Designing a minibinder against a Clytia hemisphaerica RING domain

The surface we are covering belongs to a RING-type domain-containing protein from Clytia hemisphaerica. It consists mostly of loops, with a little helix and strand, and mixes hydrophobic side chains with charged ones.

Here is the target: MAGVEVGQGLECCVCLDQFVKPKLLNCMHTLCEGCIDKLIQSRTVKCPECREETKVPNGAAELSTNYIAQNIIEKVKNAAKKGPFCQDCVAESPASNHCETCVLNLCQRCTKYHQE

And here is our starting binder, 75 residues long: SRRRRRLRRELKELILEFVKLLIGDDLDEEKLNKVAEKIREIVSKLGEPRYYRAYNTYMSVYRRRVREERRKKKQ

In silico complex, binder last:
């Protein structure tokens, strides 16, 4: 999928937030499942960007998930959770602990030395 | 901030209203223009590129539909 970059193309044009349950319309545009459900009329939804119709007789949940968008969003969320980095390591290893005495984020190895 | 959260919430509500009017069968230009005006005001206060992108996309779609509807009436 061309044109998908970190922090770009990951927002739903309806809710203006990062996609939640990204679903593909027939036109290949993506919206959140919940946003599509808000727009259904007569068991169809018209794309807000190009107006192409997609049939959804049982709601947006039956549409194909945009797994590329979902996987990128998951990777971005995981990167945010894994920060911060160890403040005592030259290699900047991921921090797994916080030393309240030193006020430092530490990896497992550095945590052992600071506790002593 | 509380002000920015309020503006974002209001913007989302206006965008949803605009989209429903825009994809509907009848093109109510008077109402669409009023909602678009409110959206533009909030977008300018927030200043974030993602909101300008959304506004510009919807205005492009809206203007195209207006042109198409007027062309049909000439025939």
């Amino acid at each position: 999928m061309a044109g998908v970059e970190v922090g770009q193309g990951l927002e739903c044009c309806v809710c203006l937030d990062q996609f939640v349950k990204p679903k593909l319309l027939n036109c290949m545009h993506t919206l959140c499942e919940g946003c599509i459900d808000k727009l259904i009329q007569s068991r169809t939804v018209k794309c807000p960007e190009c107006r192409e119709e997609t049939k959804v007789p049982n709601g947006a949940a039956e549409l194909s998930t945009n797994y590329i968008a979902q996987n990128i969003i998951e990777k971005v969320k995981n990167a945010a959770k894994k920060g911060p980095f160890c403040q005592d390591c030259v290699a900047e290893s991921p921090a797994s602990n916080h030393c309240e005495t030193c006020v430092l984020n530490l990896c497992q190895r550095c945590t052992k030395y600071h506790q002593e | 901030s509380r002000r920015r959260r309020r503006l974002r919430r209001e913007l989302k509500e206006l965008i949803l209203e605009f989209v429903k009017l825009l994809i509907g069968d009848d093109l109510d230009e008077e109402k669409l223009n009023k909602v678009a005006e409110k959206i533009r005001e909030i977008v300018s206060k927030l200043g974030e590129p993602r909101y300008y992108r959304a506004y510009n996309t919807y205005m492009s779609v809206y203007r195209r539909r207006v042109r198409e509807e007027r062309r049909k009436k000439k025939q």

The binder's first and third helices face the target's hydrophobic V14, L16, L39 and P48, acidic D17 and E49, and basic K38, K46 and R51. Every structure here is modelled, and every verdict on binding is a prediction from that model, not a measurement. Each variant is built on the best design so far, the incumbent.

We begin with Y51→E and R65→E in the third helix. Y51 rests on target L16, while R65 lies against the similarly charged target R51. Set against the incumbent, this variant is predicted to be a weaker binder. E65 forms a salt bridge with R51, but E51 has no steady partner, so the lost hydrophobic contact may outweigh the new pairing.

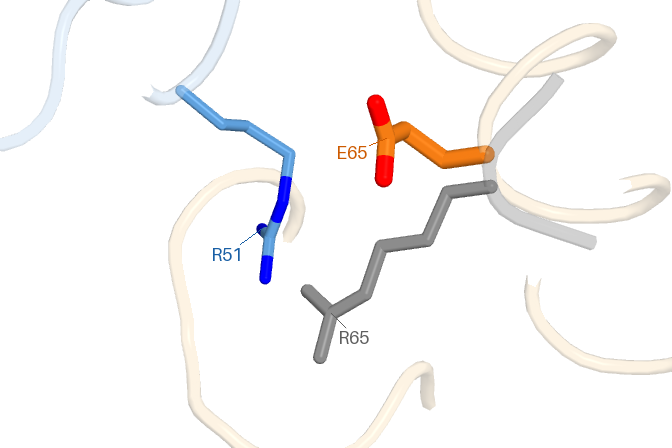
R65→E beside target R51, with the old side chain gray, the new one orange and target residues blue. The close-ups each come from a single predicted structure, whose polar contacts are dashed; the text goes by what most predictions agree on, which may be fewer bonds.

Next, V61→R replaces a third-helix valine touching target E49. With it in place, predicted binding is stronger, and this becomes the incumbent. Arginine keeps that contact, adds a salt bridge to E49 and hydrogen-bonds to the backbone of target P48. Its reach probably suits this loop.

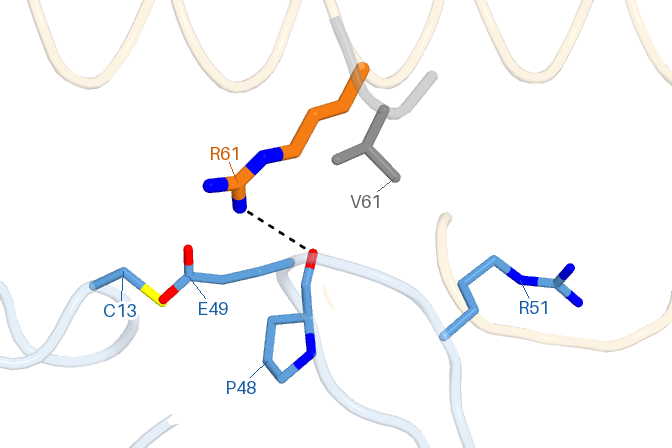
V61→R with target C13, P48, E49 and R51.

Now take I23→K and Y58→F. In the first helix, I23 leans on target K46 and makes backbone hydrogen bonds with K46 and R51; Y58 bonds to the backbone of target C13. The pair is likely very detrimental to binding. The model finds no reliable placement for the binder, so contacts cannot tell us why.

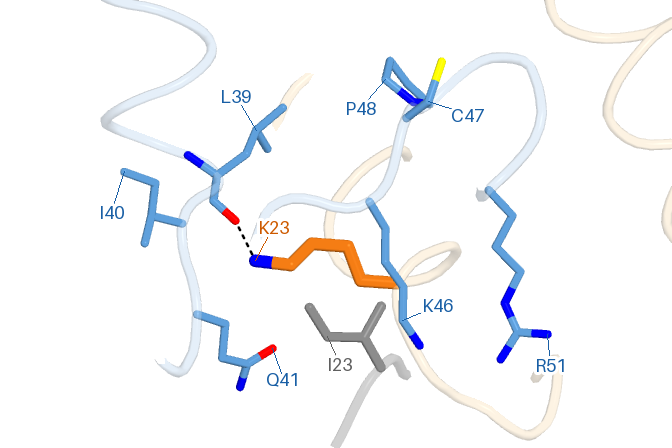
I23→K with target residues including L39, K46 and R51.

D25→V alters a loop aspartate paired with target K46, while R65→E returns beside target R51. Binding is expected to decrease. E65 again bridges to R51, but V25 loses K46, suggesting that the new salt bridge cannot repay the old one.

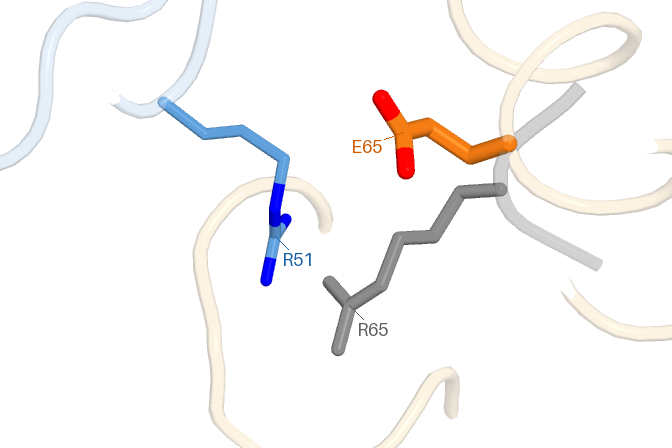
R65→E facing target R51.

L16→F, K20→L and Y51→F change residues that touch, respectively, target K38 and L39, target L39, and target L16. This variant is predicted to be a far weaker binder than the incumbent. Yet those contacts all survive, and F16 even adds target V14, so they don't explain the drop.

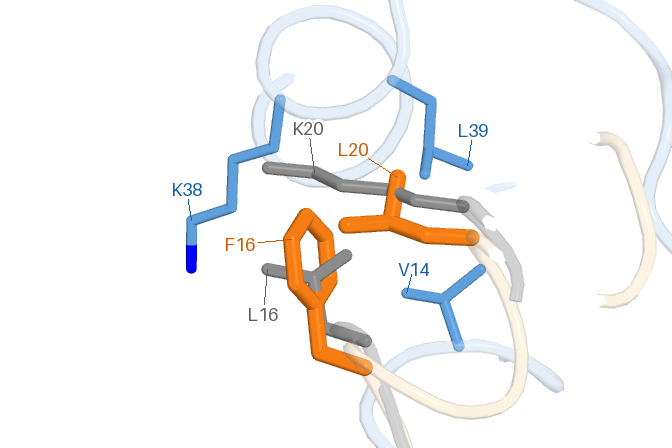
L16→F and K20→L with target V14, K38 and L39.

Consider K12→P, R61→K and R65→A. K12 pairs with target D17, R61 holds target P48 and E49, and R65 meets target R51. With these swaps, modelled binding is far weaker. P12 touches target C15 but loses D17, K61 keeps only its salt bridge, and A65 falls out of contact. Proline may also disturb the first helix, though we cannot separate the causes.

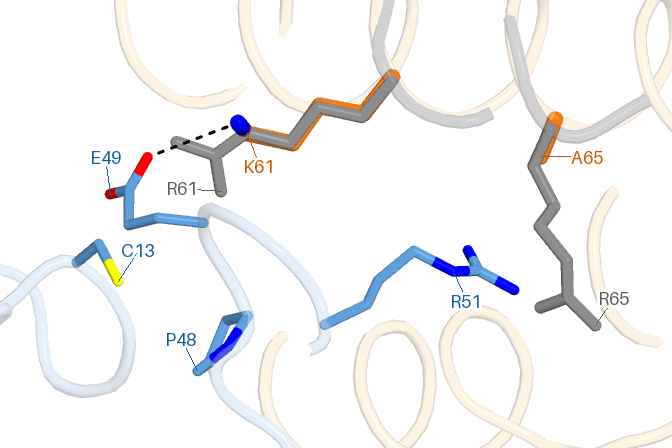
R61→K and R65→A with target C13, P48, E49 and R51.

K12→V and R61→Q replace the partners of target D17 and E49, together with R50→L, where arginine only grazes target E11 and L16. The set is likely to harm binding greatly. V12 touches target C15, while L50 and Q61 make only glancing contact. Leaving both acids without their former partners is a plausible cost, although binder R8 picks up D17.

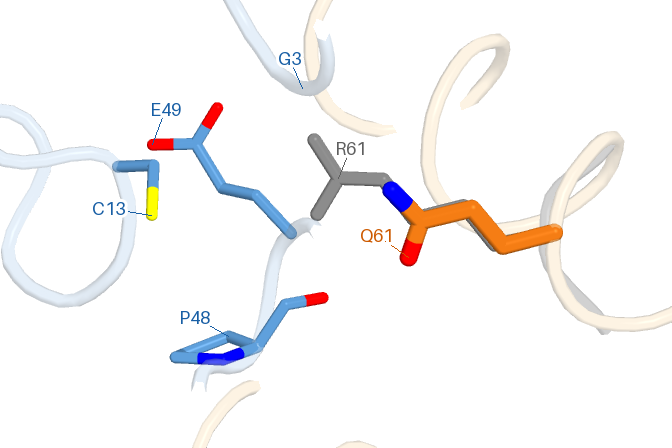
R61→Q with target G3, C13, P48 and E49.

Then come V19→F, where a first-helix valine nestles against target L39 and P48, and D25→F, at the partner of target K46. Binding is expected to fall sharply. F19 trades L39 for target V14, and F25 finds no lasting contact. Both the shifted packing and the missing salt bridge could contribute.

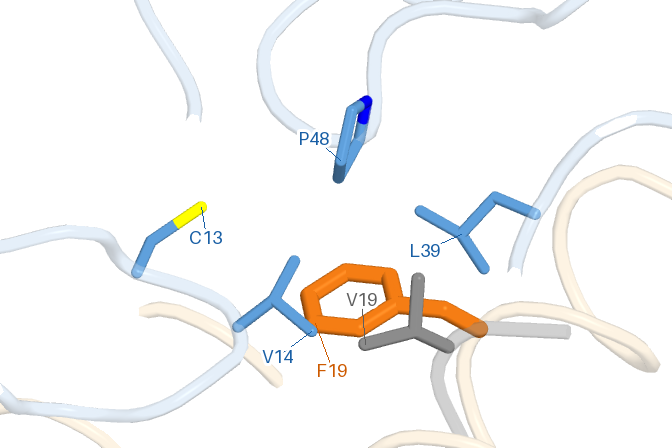
V19→F with target C13, V14, L39 and P48.

K12→R, Y51→F and R61→Y revisit the contacts with target D17, L16, and the P48 and E49 loop. Against the incumbent, this is computed to be a roughly equivalent binder, and it is not kept. R12 retains D17, F51 retains L16, and Y61 lies across P48 and E49, while binder R64 bonds to E49's backbone. Broad packing at position 61 may therefore substitute for charge.

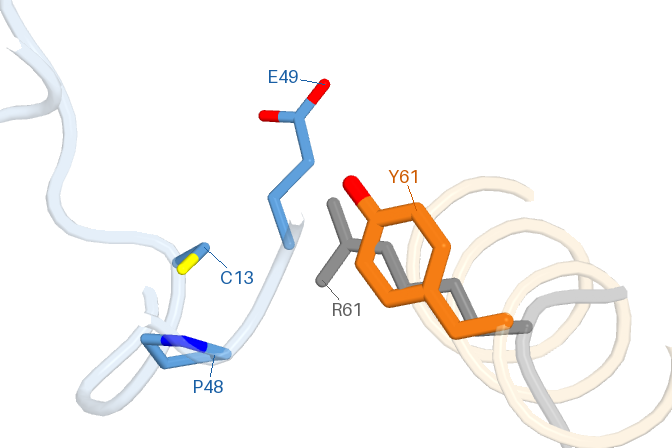
R61→Y with target C13, P48 and E49.

V19→Y changes only the valine against target L39 and P48. With tyrosine there, predicted binding is weaker. Like phenylalanine, it touches target V14 and P48 and gives up L39. Because this swap stands alone, we have better grounds to infer that an aromatic ring fits here less well than a compact side chain.

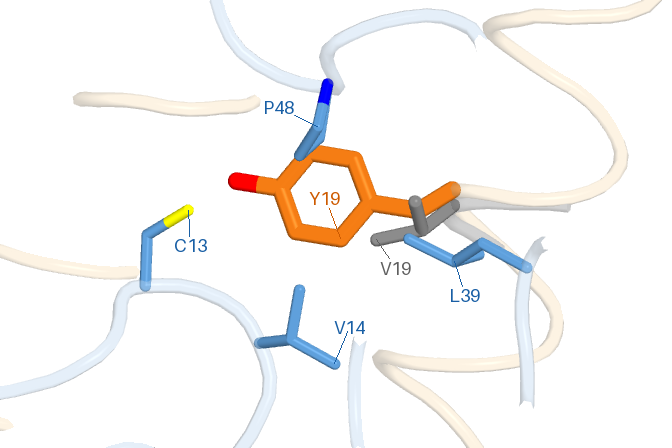
V19→Y with target C13, V14, L39 and P48.

I23→A and D25→N alter two neighbours of target K46, one lying against it and one pairing with its charge. Together they are likely very damaging to binding. A23 still contacts K46 but loses the backbone bond to target R51, and N25 merely brushes K46. Asparagine resembles aspartate without the charge, so that charge may matter, as may isoleucine's bulk.

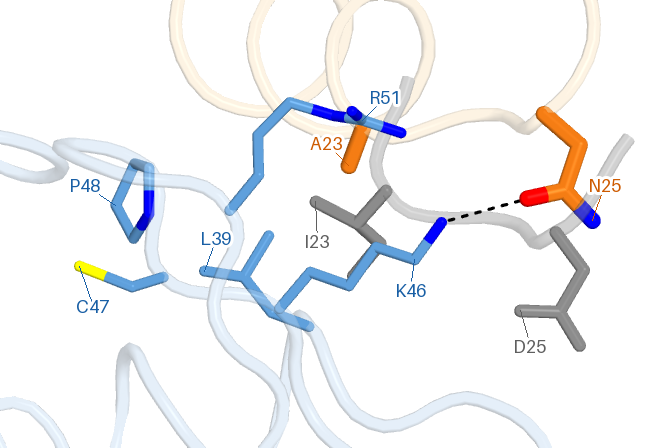
I23→A and D25→N with target residues including L39, K46 and R51.

At the same two partners of target K46, we now see I23→F and D25→L. Binding is expected to decrease steeply. F23 spreads over target K46, C47, P48 and R51, but its backbone bond to R51 is gone, and L25 disengages. Wider packing apparently fails to make up for the polar contacts lost.

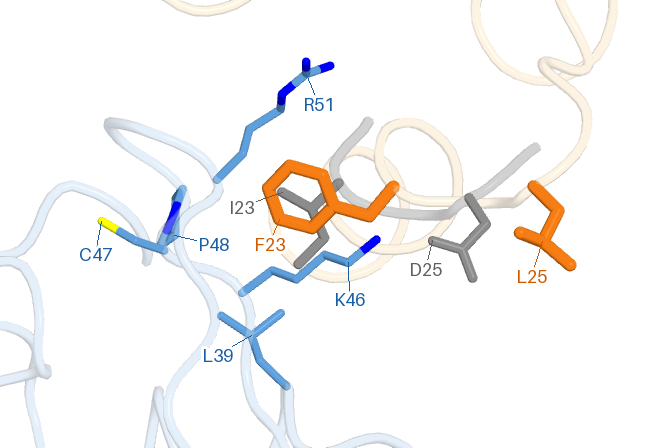
I23→F and D25→L with target residues including K46, C47, P48 and R51.

I15→V changes a first-helix residue that skims target C13, V14 and L16, and Y58→A replaces the tyrosine bonded to C13's backbone. This variant is predicted to be a stronger binder and becomes the incumbent. V15 settles against V14 and L16, although A58 makes no steady contact and binder R61 loses its bond to target P48. Smaller side chains may let the helices seat better, but neither swap can take the credit alone.

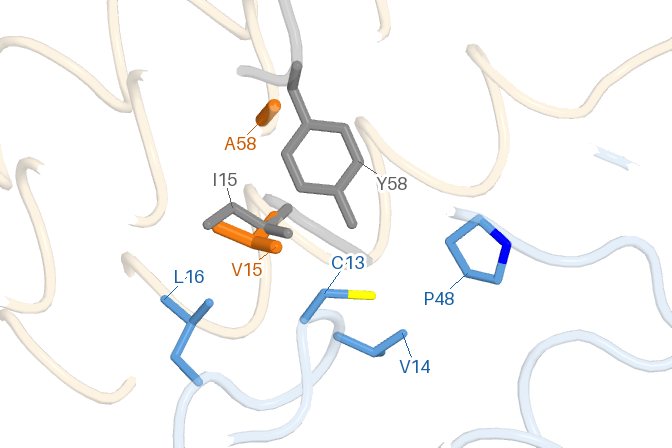
I15→V and Y58→A with target C13, V14, L16 and P48.

Next are L11→I, L16→E and R65→K, whose original residues rest on target L16, K38 and R51, respectively. With these in place, computed binding is far weaker. I11 and E16 hardly reach their partners, and K65 loses R51. Glutamate forms no salt bridge with K38, so that lysine may be better treated as a hydrocarbon chain to lean on.

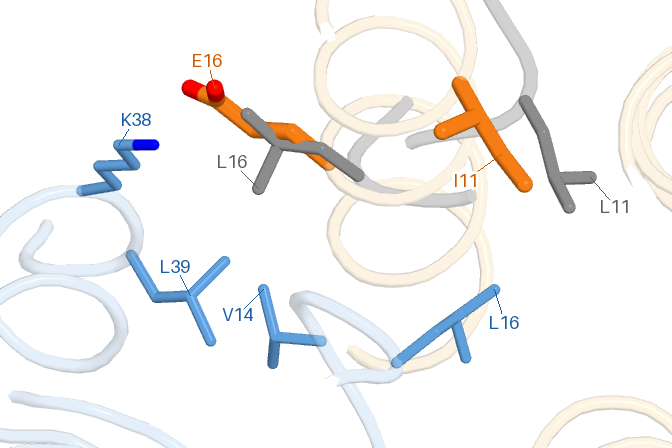
L16→E and L11→I with target V14, L16, K38 and L39.

Along the third helix we have R65→F, E69→D and K72→R. R65 sits against target R51; the other two have no steady contact. The trio is likely beneficial for binding and is carried forward. F65 covers target E49, C50 and R51, and binder D69 and E68 both form salt bridges with R51. An uncharged ring with acids nearby plausibly suits that arginine, even though R72 brings another positive charge close.

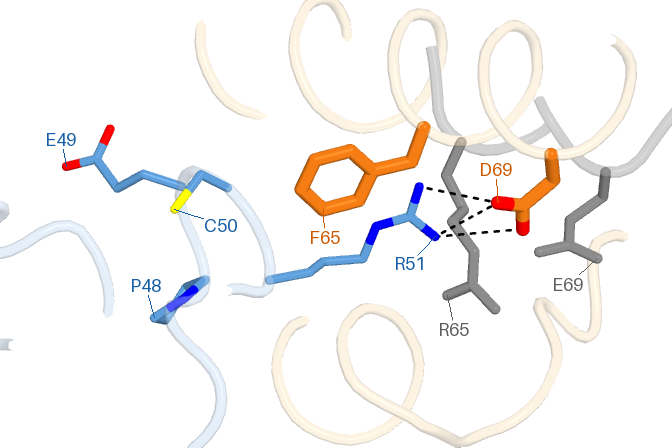
R65→F and E69→D with target P48, E49, C50 and R51.

K20→I changes a lysine touching target L39, and I39→M a second-helix residue with no steady target contact. Binding is expected to stay level, so the incumbent stands. I20 only grazes L39 and M39 remains uninvolved, suggesting that the contact from position 20 contributes little.

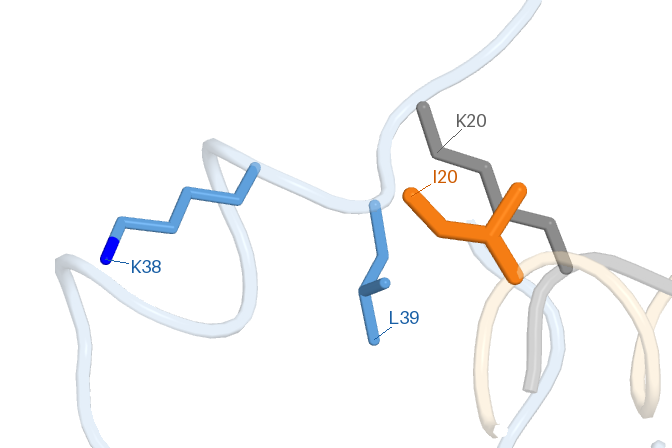
K20→I with target K38 and L39.

K12→R and K20→R replace the lysines at target D17 and L39. This variant is predicted to bind about as well as the incumbent, which stays. R12 keeps the salt bridge and adds target C15, while R20 exchanges L39 for a hydrogen bond to the backbone of target K38. Either basic residue seems acceptable at these sites.

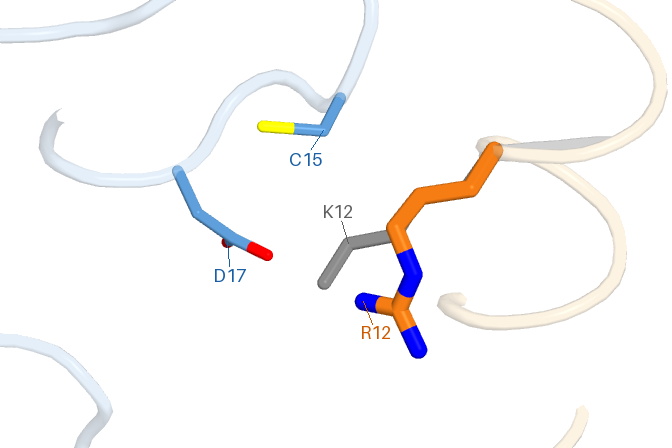
K12→R with target C15 and D17, the old binder laid onto the new pose.

The best design overall thus carries I15→V, Y58→A, V61→R, R65→F, E69→D and K72→R. Its interface is confidently modelled, and it is predicted to bind far better than the start.

Its sequence is: SRRRRRLRRELKELVLEFVKLLIGDDLDEEKLNKVAEKIREIVSKLGEPRYYRAYNTAMSRYRRFVREDRRRKKQ

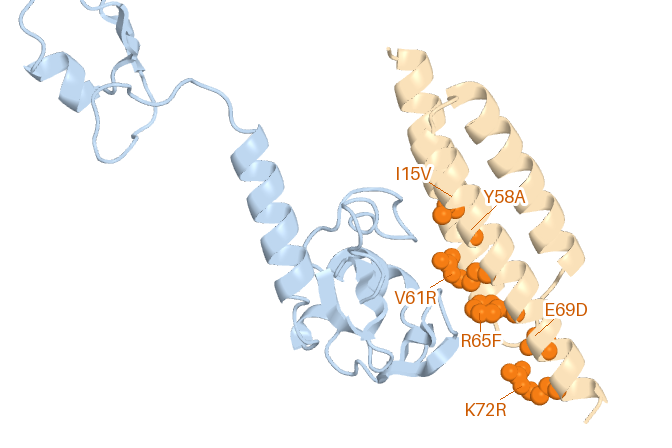
The final complex, with the target pale blue, the binder pale orange and side chains that differ from the start as orange spheres.

So what does this target want? The predictions favor aliphatic side chains along the binder's first helix: L11 and V15 at the target's V14 and L16 patch, binder L16 on target K38, and V19 and I23 around target L39. They favor a base at binder position 12 for target D17, and an aspartate at 25 for target K46. On the third helix they favor a ring at 51, a small residue at 58 alongside V15, a long side chain at 61 reaching target E49, and phenylalanine at 65 with acids at 68 and 69 around target R51.

They discourage aromatic rings at binder position 19 and, on the less certain evidence of combined swaps, proline at 12, glutamate at 16 or 51, and replacing I23 or D25. A new salt bridge or a wider contact is no guarantee of better predicted binding when an existing contact is lost along the way.